# Nanobody loop changes against ketosteroid isomerase

A glutamate, one residue from the end of its chain, placed a negative charge in a site otherwise rich in leucine, isoleucine, valine and methionine. The site belonged to ketosteroid isomerase, the target of this nanobody (VHH) design run.

Target sequence: MIQMHQDLLAKAYAAFNTRNIDAALAVMHPDIEWANLMQGGHVHGHEAVRDYWTHQWSIINPHVEPKKFQLDETGQIAVDVHLVVRDLDGNVMEDRMVQHIYIIKDDLIQRMDIKES

Starting nanobody: EVQLVESGGGLVQPGGSLRLSCAASGFTIGIFDAIGWVRRAPGKGEELVAYIRPVGSFTDYADSVKGRFTISADISKNTAYLQMNSLRVEDTAVYYCAKLSIVKPDEIEHWGQGTLVTVSS

The two are predicted to dock like this:
């Protein structure tokens, strides 16, 4: 169970890091709720996620490296993530650990929340 | 320990300008952090005047100050600023720098000590 969800999440991170929006959306529930780190709150649905990431990548160059996966007692998955953000010229702007909290529904990512480490 | 230290308050005449500074220590202002300014005027509650997320320069202002106040951040100096122009008597208040929640921008995680701005002739 946890290994299958780890594989699902690893695909999402790889898709994000290679800017492959279609591959990322393929592992997301149609009702996806994805934390909006740029404005707060969440974006909802595949088209909103596409728009959010497309805009984000036009102004910054983020890389997300999952380091540790944990299943909590409520069935949510916590991922420790090393976040490195560069500007479009390659200068590092952010280098920190965060935690992503996932809800999986119908074997698809349905929700992602961000916690500070 | 996390500290936000405000400076730049004082007495100014109507129509004047002040620049408030908020120096952060004990943490580094990241590009996704929301830093804001809240004011408390006598007899009034708290008003979130302005906030900024440095990524993409996302800013927002209370209607009462739009066009007159400008918020900015200098990540290299770990400092946020509030430029206040065309000041009015009703802008008189104690101004607090605040670090807001990454996911709820109106939820304050840390407060500064406050700096008094008095607009009077």
């Amino acid at each position: 169970m946890i290994q299958m969800h780890q594989d699902l999440l690893a695909k999402a991170y790889a898709a994000f890091n290679t800017r492959n929006i279609d591959a990322a959306l393929a592992v997301m529930h149609p009702d996806i709720e994805w934390a909006n780190l740029m404005q707060g709150g969440h974006v909802h649905g595949h088209e909103a996620v596409r728009d959010y990431w497309t805009h984000q990548w036009s102004i910054i160059n983020p890389h997300v490296e999952p380091k540790k996966f944990q299943l909590d007692e409520t069935g949510q998955i916590a991922v420790d993530v090393h976040l490195v953000v560069r500007d479009l010229d390659g200068n590092v702007m952010e280098d920190r650990m965060v935690q992503h909290i996932y809800i999986i529904k119908d074997d698809l990512i349905q929700r992602m929340d961000i916690k500070e480490s | 320990e996390v500290q936000l230290v405000e400076s730049g308050g004082g007495l100014v005449q109507p129509g004047g300008s002040l620049r408030l500074s908020c120096a952060a220590s004990g943490f580094t202002i990241g590009i996704f952090d929301a830093i804001g300014w809240v004011r408390r005027a006598p007899g009034k509650g708290e008003e979130l005047v302005a906030y900024i997320r440095p990524v993409g320069s996302f800013t927002d202002y209370a209607d009462s100050v739009k066009g007159r106040f400008t918020i900015s951040a200098d990540i290299s100096k770990n400092t946020a600023y509030l430029q206040m122009n065309s000041l009015r008597v009703e802008d008189t208040a104690v101004y607090y720098c605040a670090k807001l929640s990454i996911v709820k921008p109106d939820e304050i995680e840390h407060w500064g000590q406050g700096t008094l701005v008095t607009v009077s002739s």

Every structure and outcome here was computed from a predicted complex and its interface, and none was measured. Residues are numbered sequentially along each chain, without an antibody numbering scheme, and CDR1, CDR2 and CDR3 are the binder's three recognition loops. In each trial, a script changed the best binder so far, called the working design, and the variant was compared with it.

## Trial 1: F32H + F58V

Two binder phenylalanines were replaced, F32 in CDR1 by the more polar histidine and F58 in CDR2 by the smaller valine. The starting nanobody could not be placed reliably on the target, so neither had known partners. The pair was predicted to be deleterious and was dropped. The variant's placement was also uncertain. Loss of hydrophobic surface was a possible cause, but neither change could be singled out.

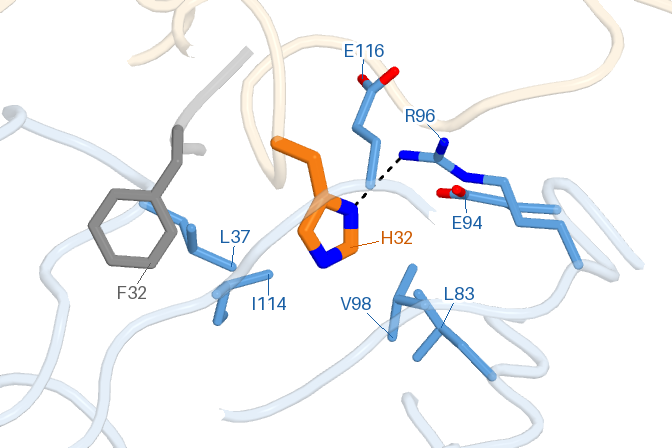
F32H with the old binder laid onto the new pose, showing the old side chain in gray, the new one in orange and target residues, including L37, L83 and E94, in blue. Only one of the repeated predictions is pictured each time, with dashes for its possible hydrogen bonds; some don't hold up in repeat predictions, and the text doesn't count them.

## Trial 2: I31R + F32V

Neighbouring CDR1 residues, both without assignable contacts, changed together: I31 became a long, positively charged arginine, and F32 became valine. Predicted affinity was lower, and the starting sequence stayed. No dependable pose emerged to show whether the added charge or the missing ring mattered more.

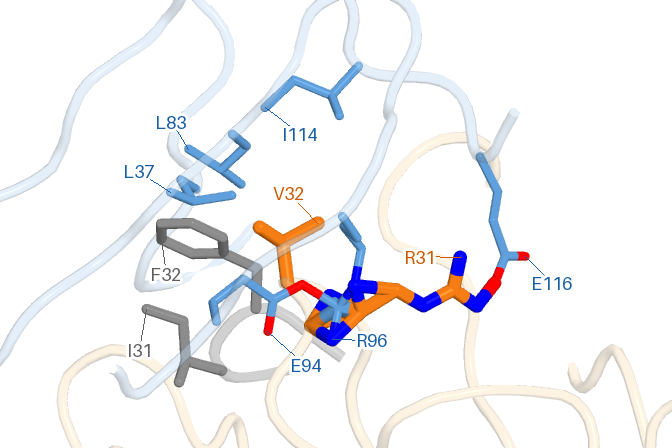
I31R + F32V near target L37, L83, E94 and R96, with the old binder laid onto the new pose.

## Trial 3: F58K + I102L

Lysine replaced the binder's F58, while I102 in CDR3 became leucine, an isomer that branches farther from the backbone. What the old residues touched was unknown. The variant was predicted to bind more weakly and was set aside. Its position on the target remained unresolved, leaving no contacts to explain the result.

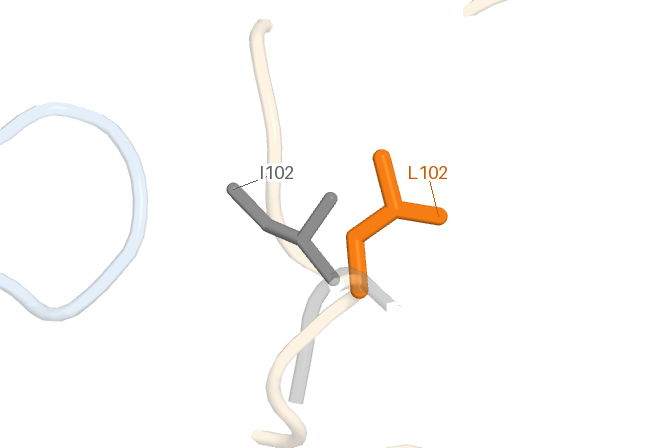
I102L with the old binder laid onto the new pose and no target residue close enough to draw.

## Trial 4: F58I

The binder's F58, still without defined partners, was changed alone to isoleucine. This was predicted to be deleterious, so phenylalanine stayed. The pose was again unreliable, but because isoleucine is also strongly hydrophobic, the result suggested that greasiness alone did not satisfy this position.

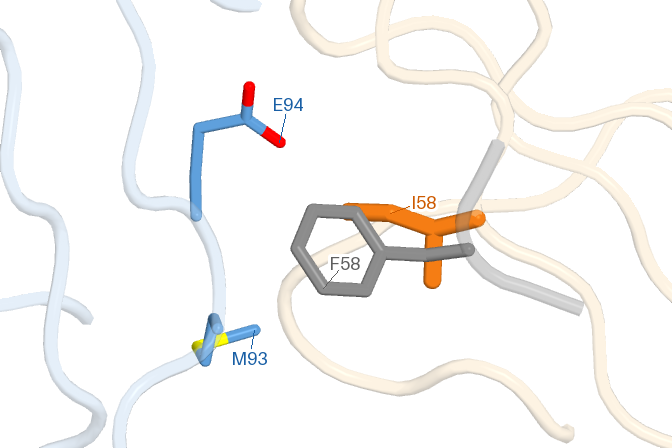
F58I near target M93 and E94, with the old binder laid onto the new pose.

## Trial 5: G30S + V55Y

Two binder residues with no established contacts grew larger and gained hydroxyl groups: G30 in CDR1 became serine, and V55 in CDR2 became tyrosine. Predicted affinity was lower, and neither change was kept. Reduced backbone freedom or added bulk might have been responsible, though there was no trustworthy complex in which to check.

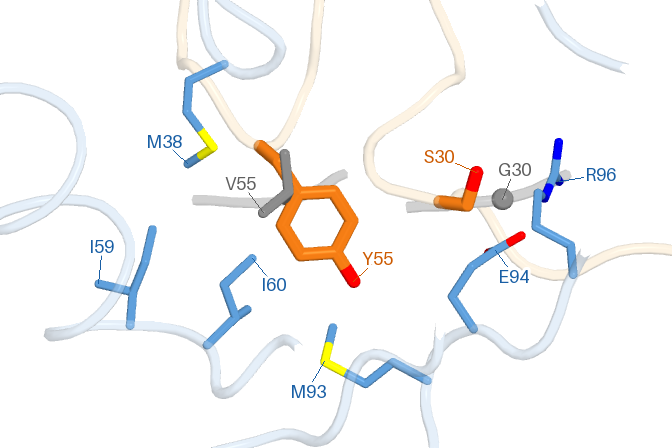
G30S + V55Y with target M38, I59, I60, M93, E94 and R96.

## Trial 6: I31V + F58T

The binder's I31 was shortened by one carbon to valine, and F58 became the small, polar threonine. Neither had known partners. The combination was predicted to be neutral, and the working design stayed as it was. With the pose still unsettled, two harmless changes could not be told apart from two that cancelled each other.

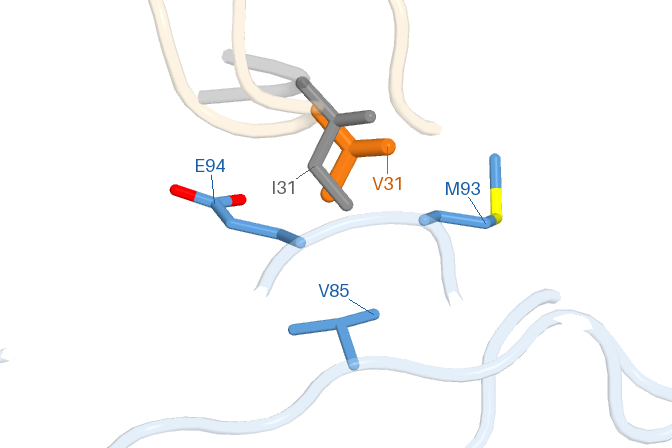
I31V with target V85, M93 and E94.

## Trial 7: R53M

Methionine replaced R53 in CDR2, keeping a long, flexible side chain while removing its charge. The arginine's contacts were undetermined. The variant was predicted to bind more weakly and was discarded. It had no reliable placement either, but this single change hinted that arginine's charged, hydrogen-bonding tip was useful.

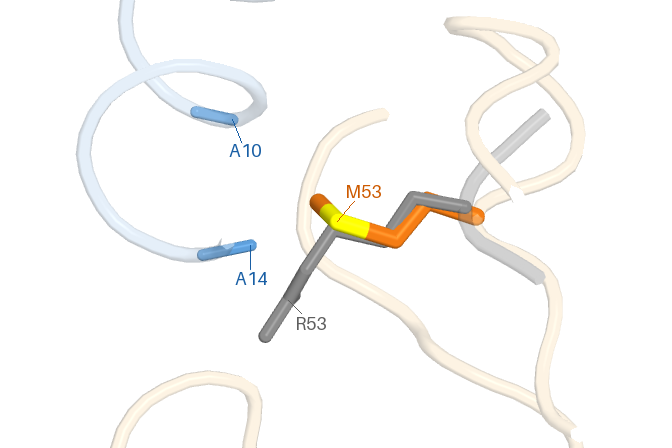
R53M near target A10 and A14, with the old binder laid onto the new pose.

## Trial 8: S101G

S101 in CDR3, which had no assignable contacts, lost its side chain on becoming glycine. Predicted affinity was far higher, and S101G entered the working design.

The nanobody now had a credible pose, although G101 itself made no consistent contact with the target. The effect was therefore probably indirect. Glycine can adopt backbone angles that are costly for other residues, and it may have let CDR3 take a shape that suited the site.

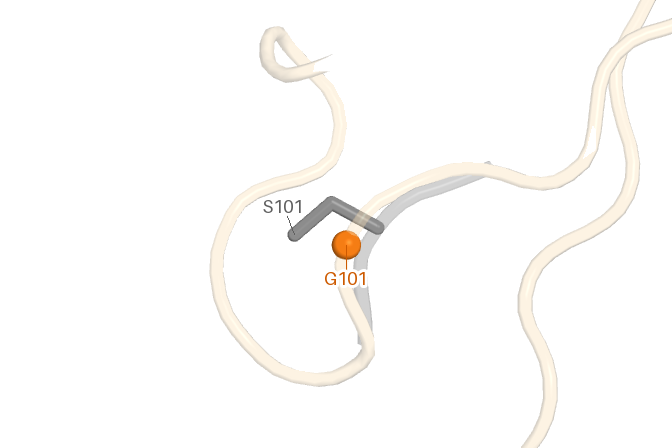
S101G, with no target residue close enough to draw.

## Trial 9: F58Y

The binder's F58, which now rested against target Q39, gained a hydroxyl group by becoming tyrosine. The change was predicted to be neutral and was not carried forward. Y58 lay against the same glutamine, suggesting that the shared aromatic ring provided the contact and the hydroxyl added little.

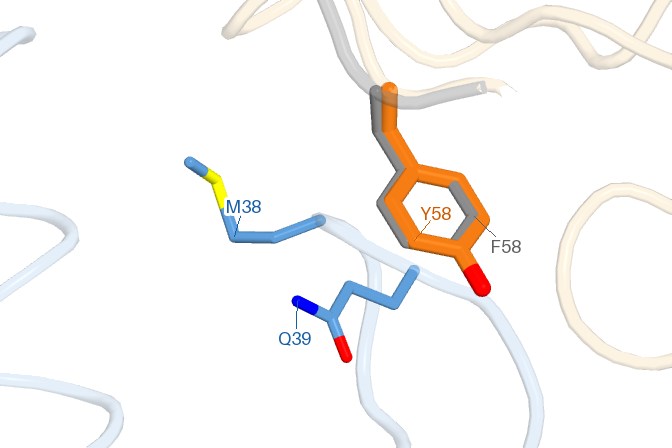
F58Y with target M38 and Q39.

## Trial 10: F32Y

The same substitution was made at the binder's F32, whose ring sat among target L37, I60, L83 and V85. Here it was predicted to be deleterious, and phenylalanine was retained. The variant could no longer be placed with confidence. Those hydrocarbon side chains offered a hydroxyl no hydrogen-bonding partner, so burying one there was probably costly, and the extra length may also have crowded the patch.

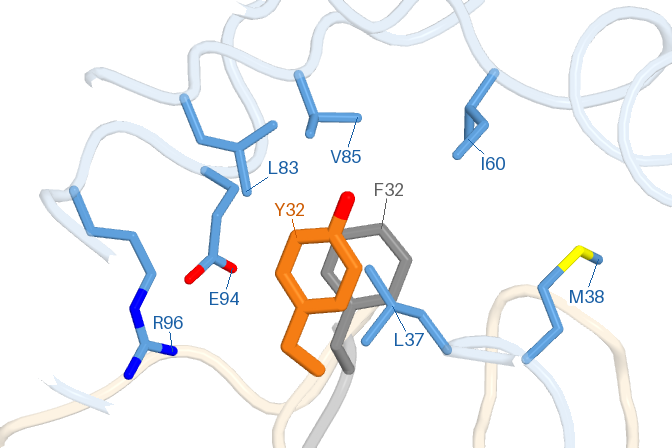
F32Y with target residues including L37, I60, L83 and V85.

## Trial 11: I102K + E109Y

In CDR3, lysine replaced I102, which touched target L37 and E116. Tyrosine replaced E109, whose negative charge sat close to that of target E116, the glutamate near the chain's end. The variant was predicted to bind far more tightly, and both changes joined S101G in the working design.

K102 and Y109 both lay against target E116, which also formed hydrogen bonds with the backbones of binder K102 and V103. Binder K99 gained a hydrogen bond to the backbone of target S117, and the backbone of binder T28 gained one to target R96. Binder D33 lost its salt bridge with target R96 but also its unfavorable closeness to E116, and binder F32 lost touch with target V85.

Relief of charge repulsion plausibly let CDR3 settle against the target's tail. The lysine made no salt bridge, however, and the two changes were never tested separately.

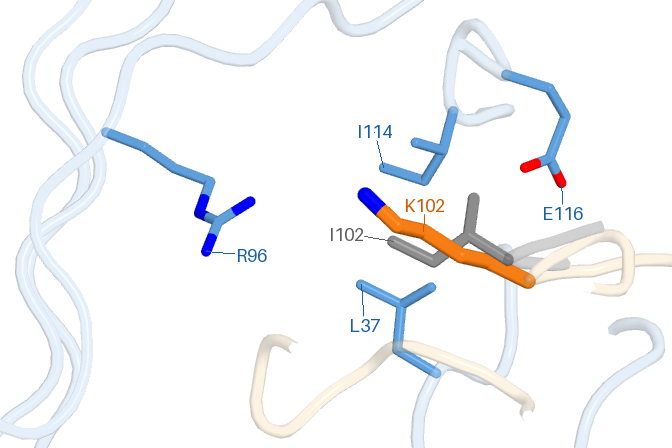
I102K with target L37, R96, I114 and E116.

## Trial 12: R53N + V55A

Two CDR2 side chains were shortened. R53, which leaned on target Q39, became asparagine, and V55, which touched target M38 and I60, became alanine. Predicted affinity was far lower, and the pair was rejected. No reliable pose remained. The shorter residues may have failed to reach the target's loops, although their separate effects were unknown.

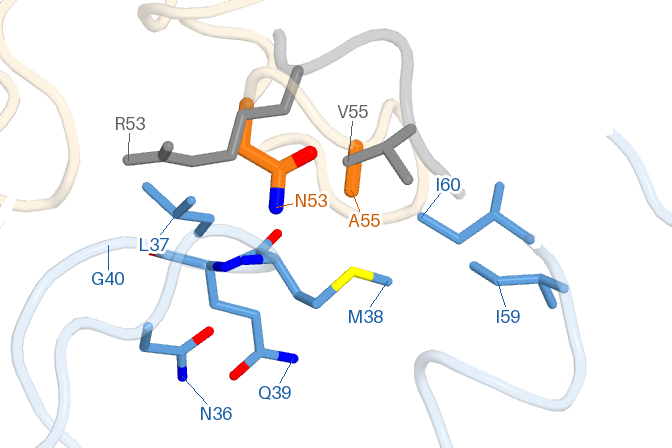
R53N + V55A near target M38, Q39 and I60, with the variant laid onto the earlier design's pose.

## Trial 13: F32W + Y109D

The binder's F32, in contact with target L37, I60 and L83, was enlarged to tryptophan. Binder Y109, beside target E116, became aspartate. Together they were predicted to be strongly deleterious and were not kept. The placement became uncertain. Tryptophan may have been too large for the patch, and aspartate may have restored the repulsion with E116. Either could have accounted for the loss.

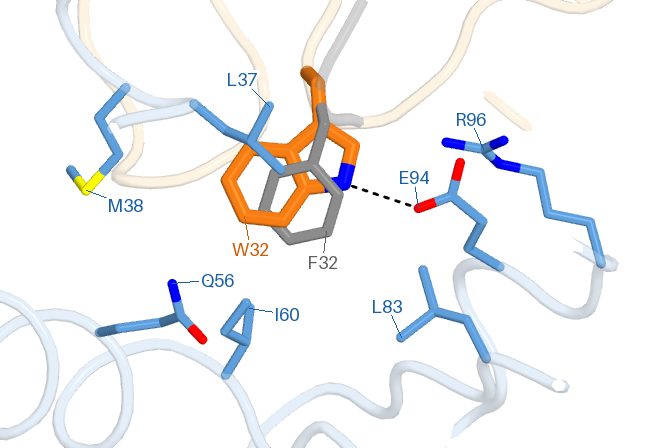
F32W with target residues including L37, Q56, I60 and L83.

## Trial 14: T28E + I31L

In CDR1, glutamate replaced T28, whose backbone hydrogen-bonded to target R96. Leucine replaced I31, which touched target I60, V85 and M93 and bonded through its backbone to target E94. The variant was predicted to bind far more weakly, leaving the working design unchanged.

Its contacts could not be determined. Threonine and isoleucine both branch at the beta carbon, which favors an extended backbone, so replacing them may have disturbed the loop shape behind those hydrogen bonds. The added negative charge was another possible cause.

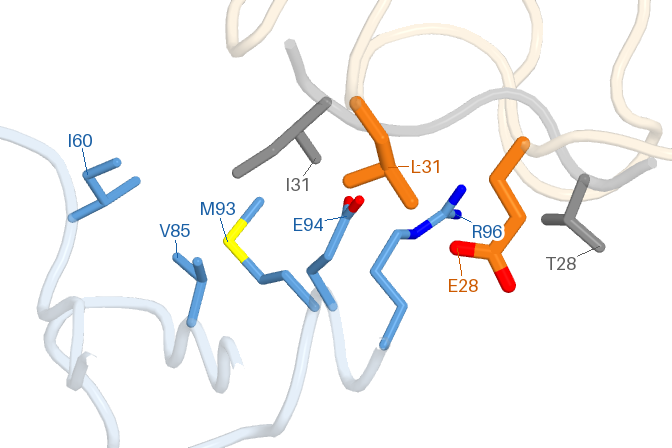
T28E + I31L near target V85, M93, E94 and R96, with the variant laid onto the earlier design's pose.

## Trial 15: R53K + F58N

The binder's R53 and F58, both resting on target Q39, became lysine and asparagine. Predicted affinity was much lower, and both original residues stayed. The variant lacked a dependable pose. Keeping a positive charge at position 53 was evidently insufficient in this pair, perhaps because the flat surfaces of the arginine tip and the phenyl ring were both gone.

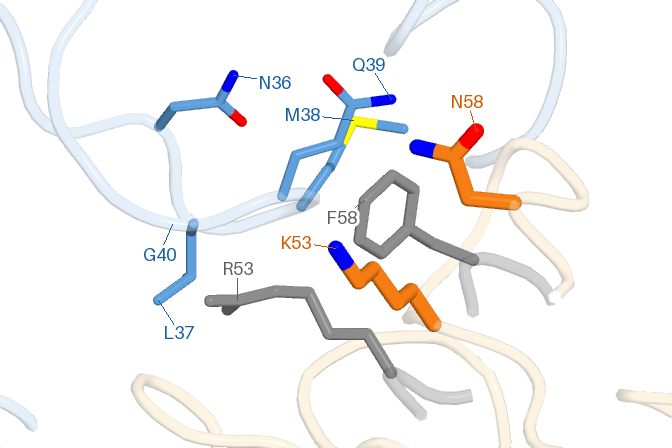
R53K + F58N with target residues N36 through G40.

## Trial 16: F58G

Glycine replaced the binder's F58, removing the whole side chain that met target Q39. This was predicted to be strongly deleterious and was discarded. The complex was no longer well defined. Alongside the neutral tyrosine, this suggested that a ring helped support the working design's pose, although glycine could also have loosened the CDR2 backbone.

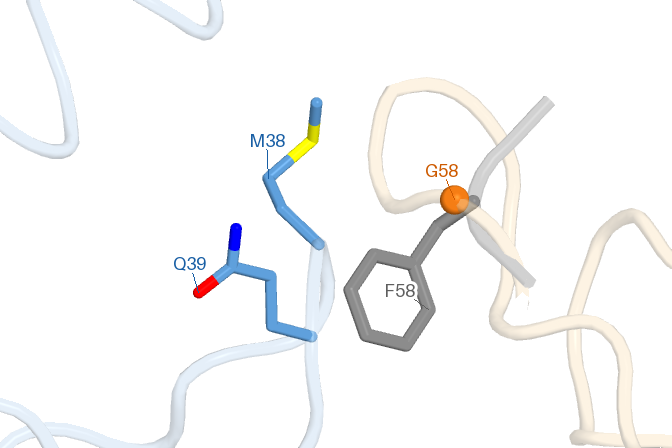
F58G near target M38 and Q39, with the variant laid onto the earlier design's pose.

## Trial 17: R53H + K102P

Histidine replaced binder R53, which lay against target Q39. Proline replaced binder K102, which touched target E116 and bonded to it through the backbone. The variant was predicted to bind much more weakly and was not adopted.

H53 hydrogen-bonded to the backbone of target L37, Q39 and G40 and touched M38 and Q39, while binder F32 gained contact with target Q56 and V85. P102, however, touched only target L37. The hydrogen bonds from binder positions 102 and 103 to target E116 vanished, as did those from binder K99 to target S117 and binder T28 to target R96. Binder D33 also came near the like-charged target E94.

Proline lacks a backbone amide hydrogen to donate, which made it a plausible, though unproven, cause. The new contacts apparently did not repay the lost ones.

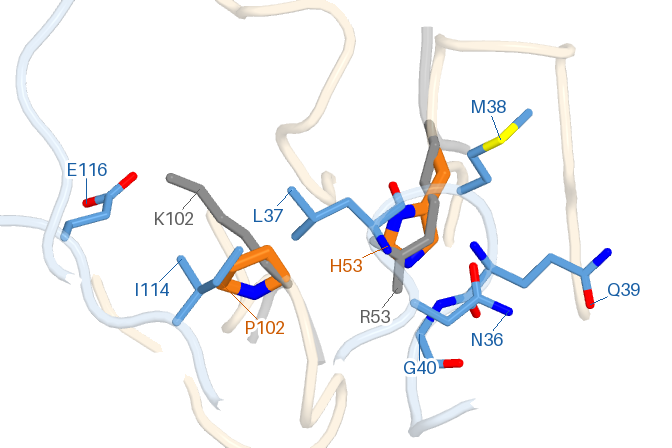
R53H + K102P with target residues including L37, Q39, G40 and E116.

## Trial 18: I31V + I108V

Two binder isoleucines were trimmed to valine. I31 touched target I60, V85 and M93 and made a backbone hydrogen bond to target E94, whereas I108 in CDR3 had no lasting contact. The pair was predicted to be beneficial, and both changes were kept.

V31 gave up target I60 but preserved the other interactions, V108 still had no steady partner, and binder F32 gained contact with target Q56. Valine retains beta branching, so it may have held the CDR1 shape while giving the neighbouring ring room to adjust. An indirect contribution from V108 could not be excluded.

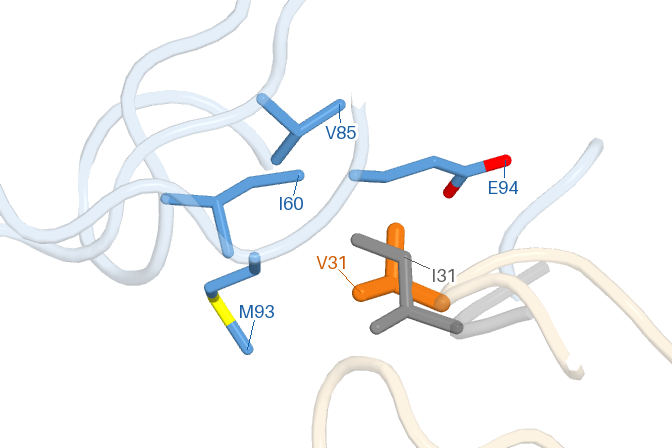
I31V with target I60, V85, M93 and E94.

## The final design

The best design carried I31V + S101G + I102K + I108V + E109Y. It had a confidently modelled interface and was predicted to bind far more tightly than the starting nanobody.

Final sequence: EVQLVESGGGLVQPGGSLRLSCAASGFTIGVFDAIGWVRRAPGKGEELVAYIRPVGSFTDYADSVKGRFTISADISKNTAYLQMNSLRVEDTAVYYCAKLGKVKPDEVYHWGQGTLVTVSS

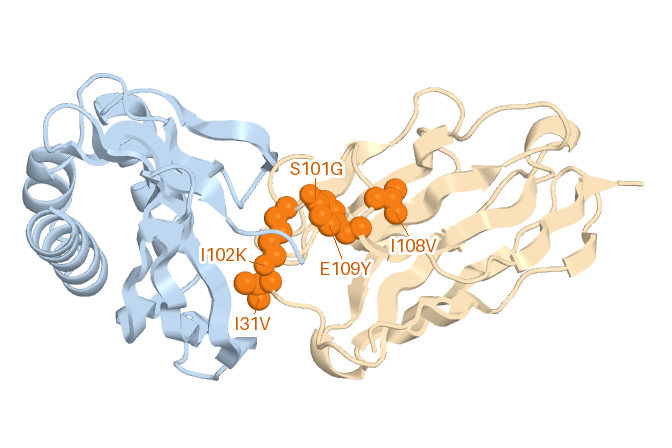
The whole final complex, with the target in pale blue, the binder in pale orange and the side chains that differ from the start as orange spheres.

## What this target wanted from a binder

In CDR1, the predictions favored closely fitted hydrophobic residues: phenylalanine at 32 against target L37, Q56, I60 and L83, and a beta-branched residue at 31 against target V85 and M93. The backbones of binder positions 28 and 31 bonded to target R96 and E94, respectively.

In CDR2, they favored keeping arginine at 53 against target M38 and Q39, valine at 55 against target M38, I59 and I60, and phenylalanine or tyrosine at 58 against target Q39.

In CDR3, they favored glycine at 101, probably for loop shape, and the pairing of lysine at 102 with tyrosine at 109 around target E116. Much of this contact ran through backbone atoms, with binder K102 and V103 bonding to target E116, V103 to target G41, and binder K99 to target S117.

Single changes argued against tyrosine at binder position 32, methionine at 53, and isoleucine or glycine at 58. Paired changes argued, less directly, against resizing 32 or 55, placing proline at 102, or leaving an acidic side chain at 109 beside the target's E116.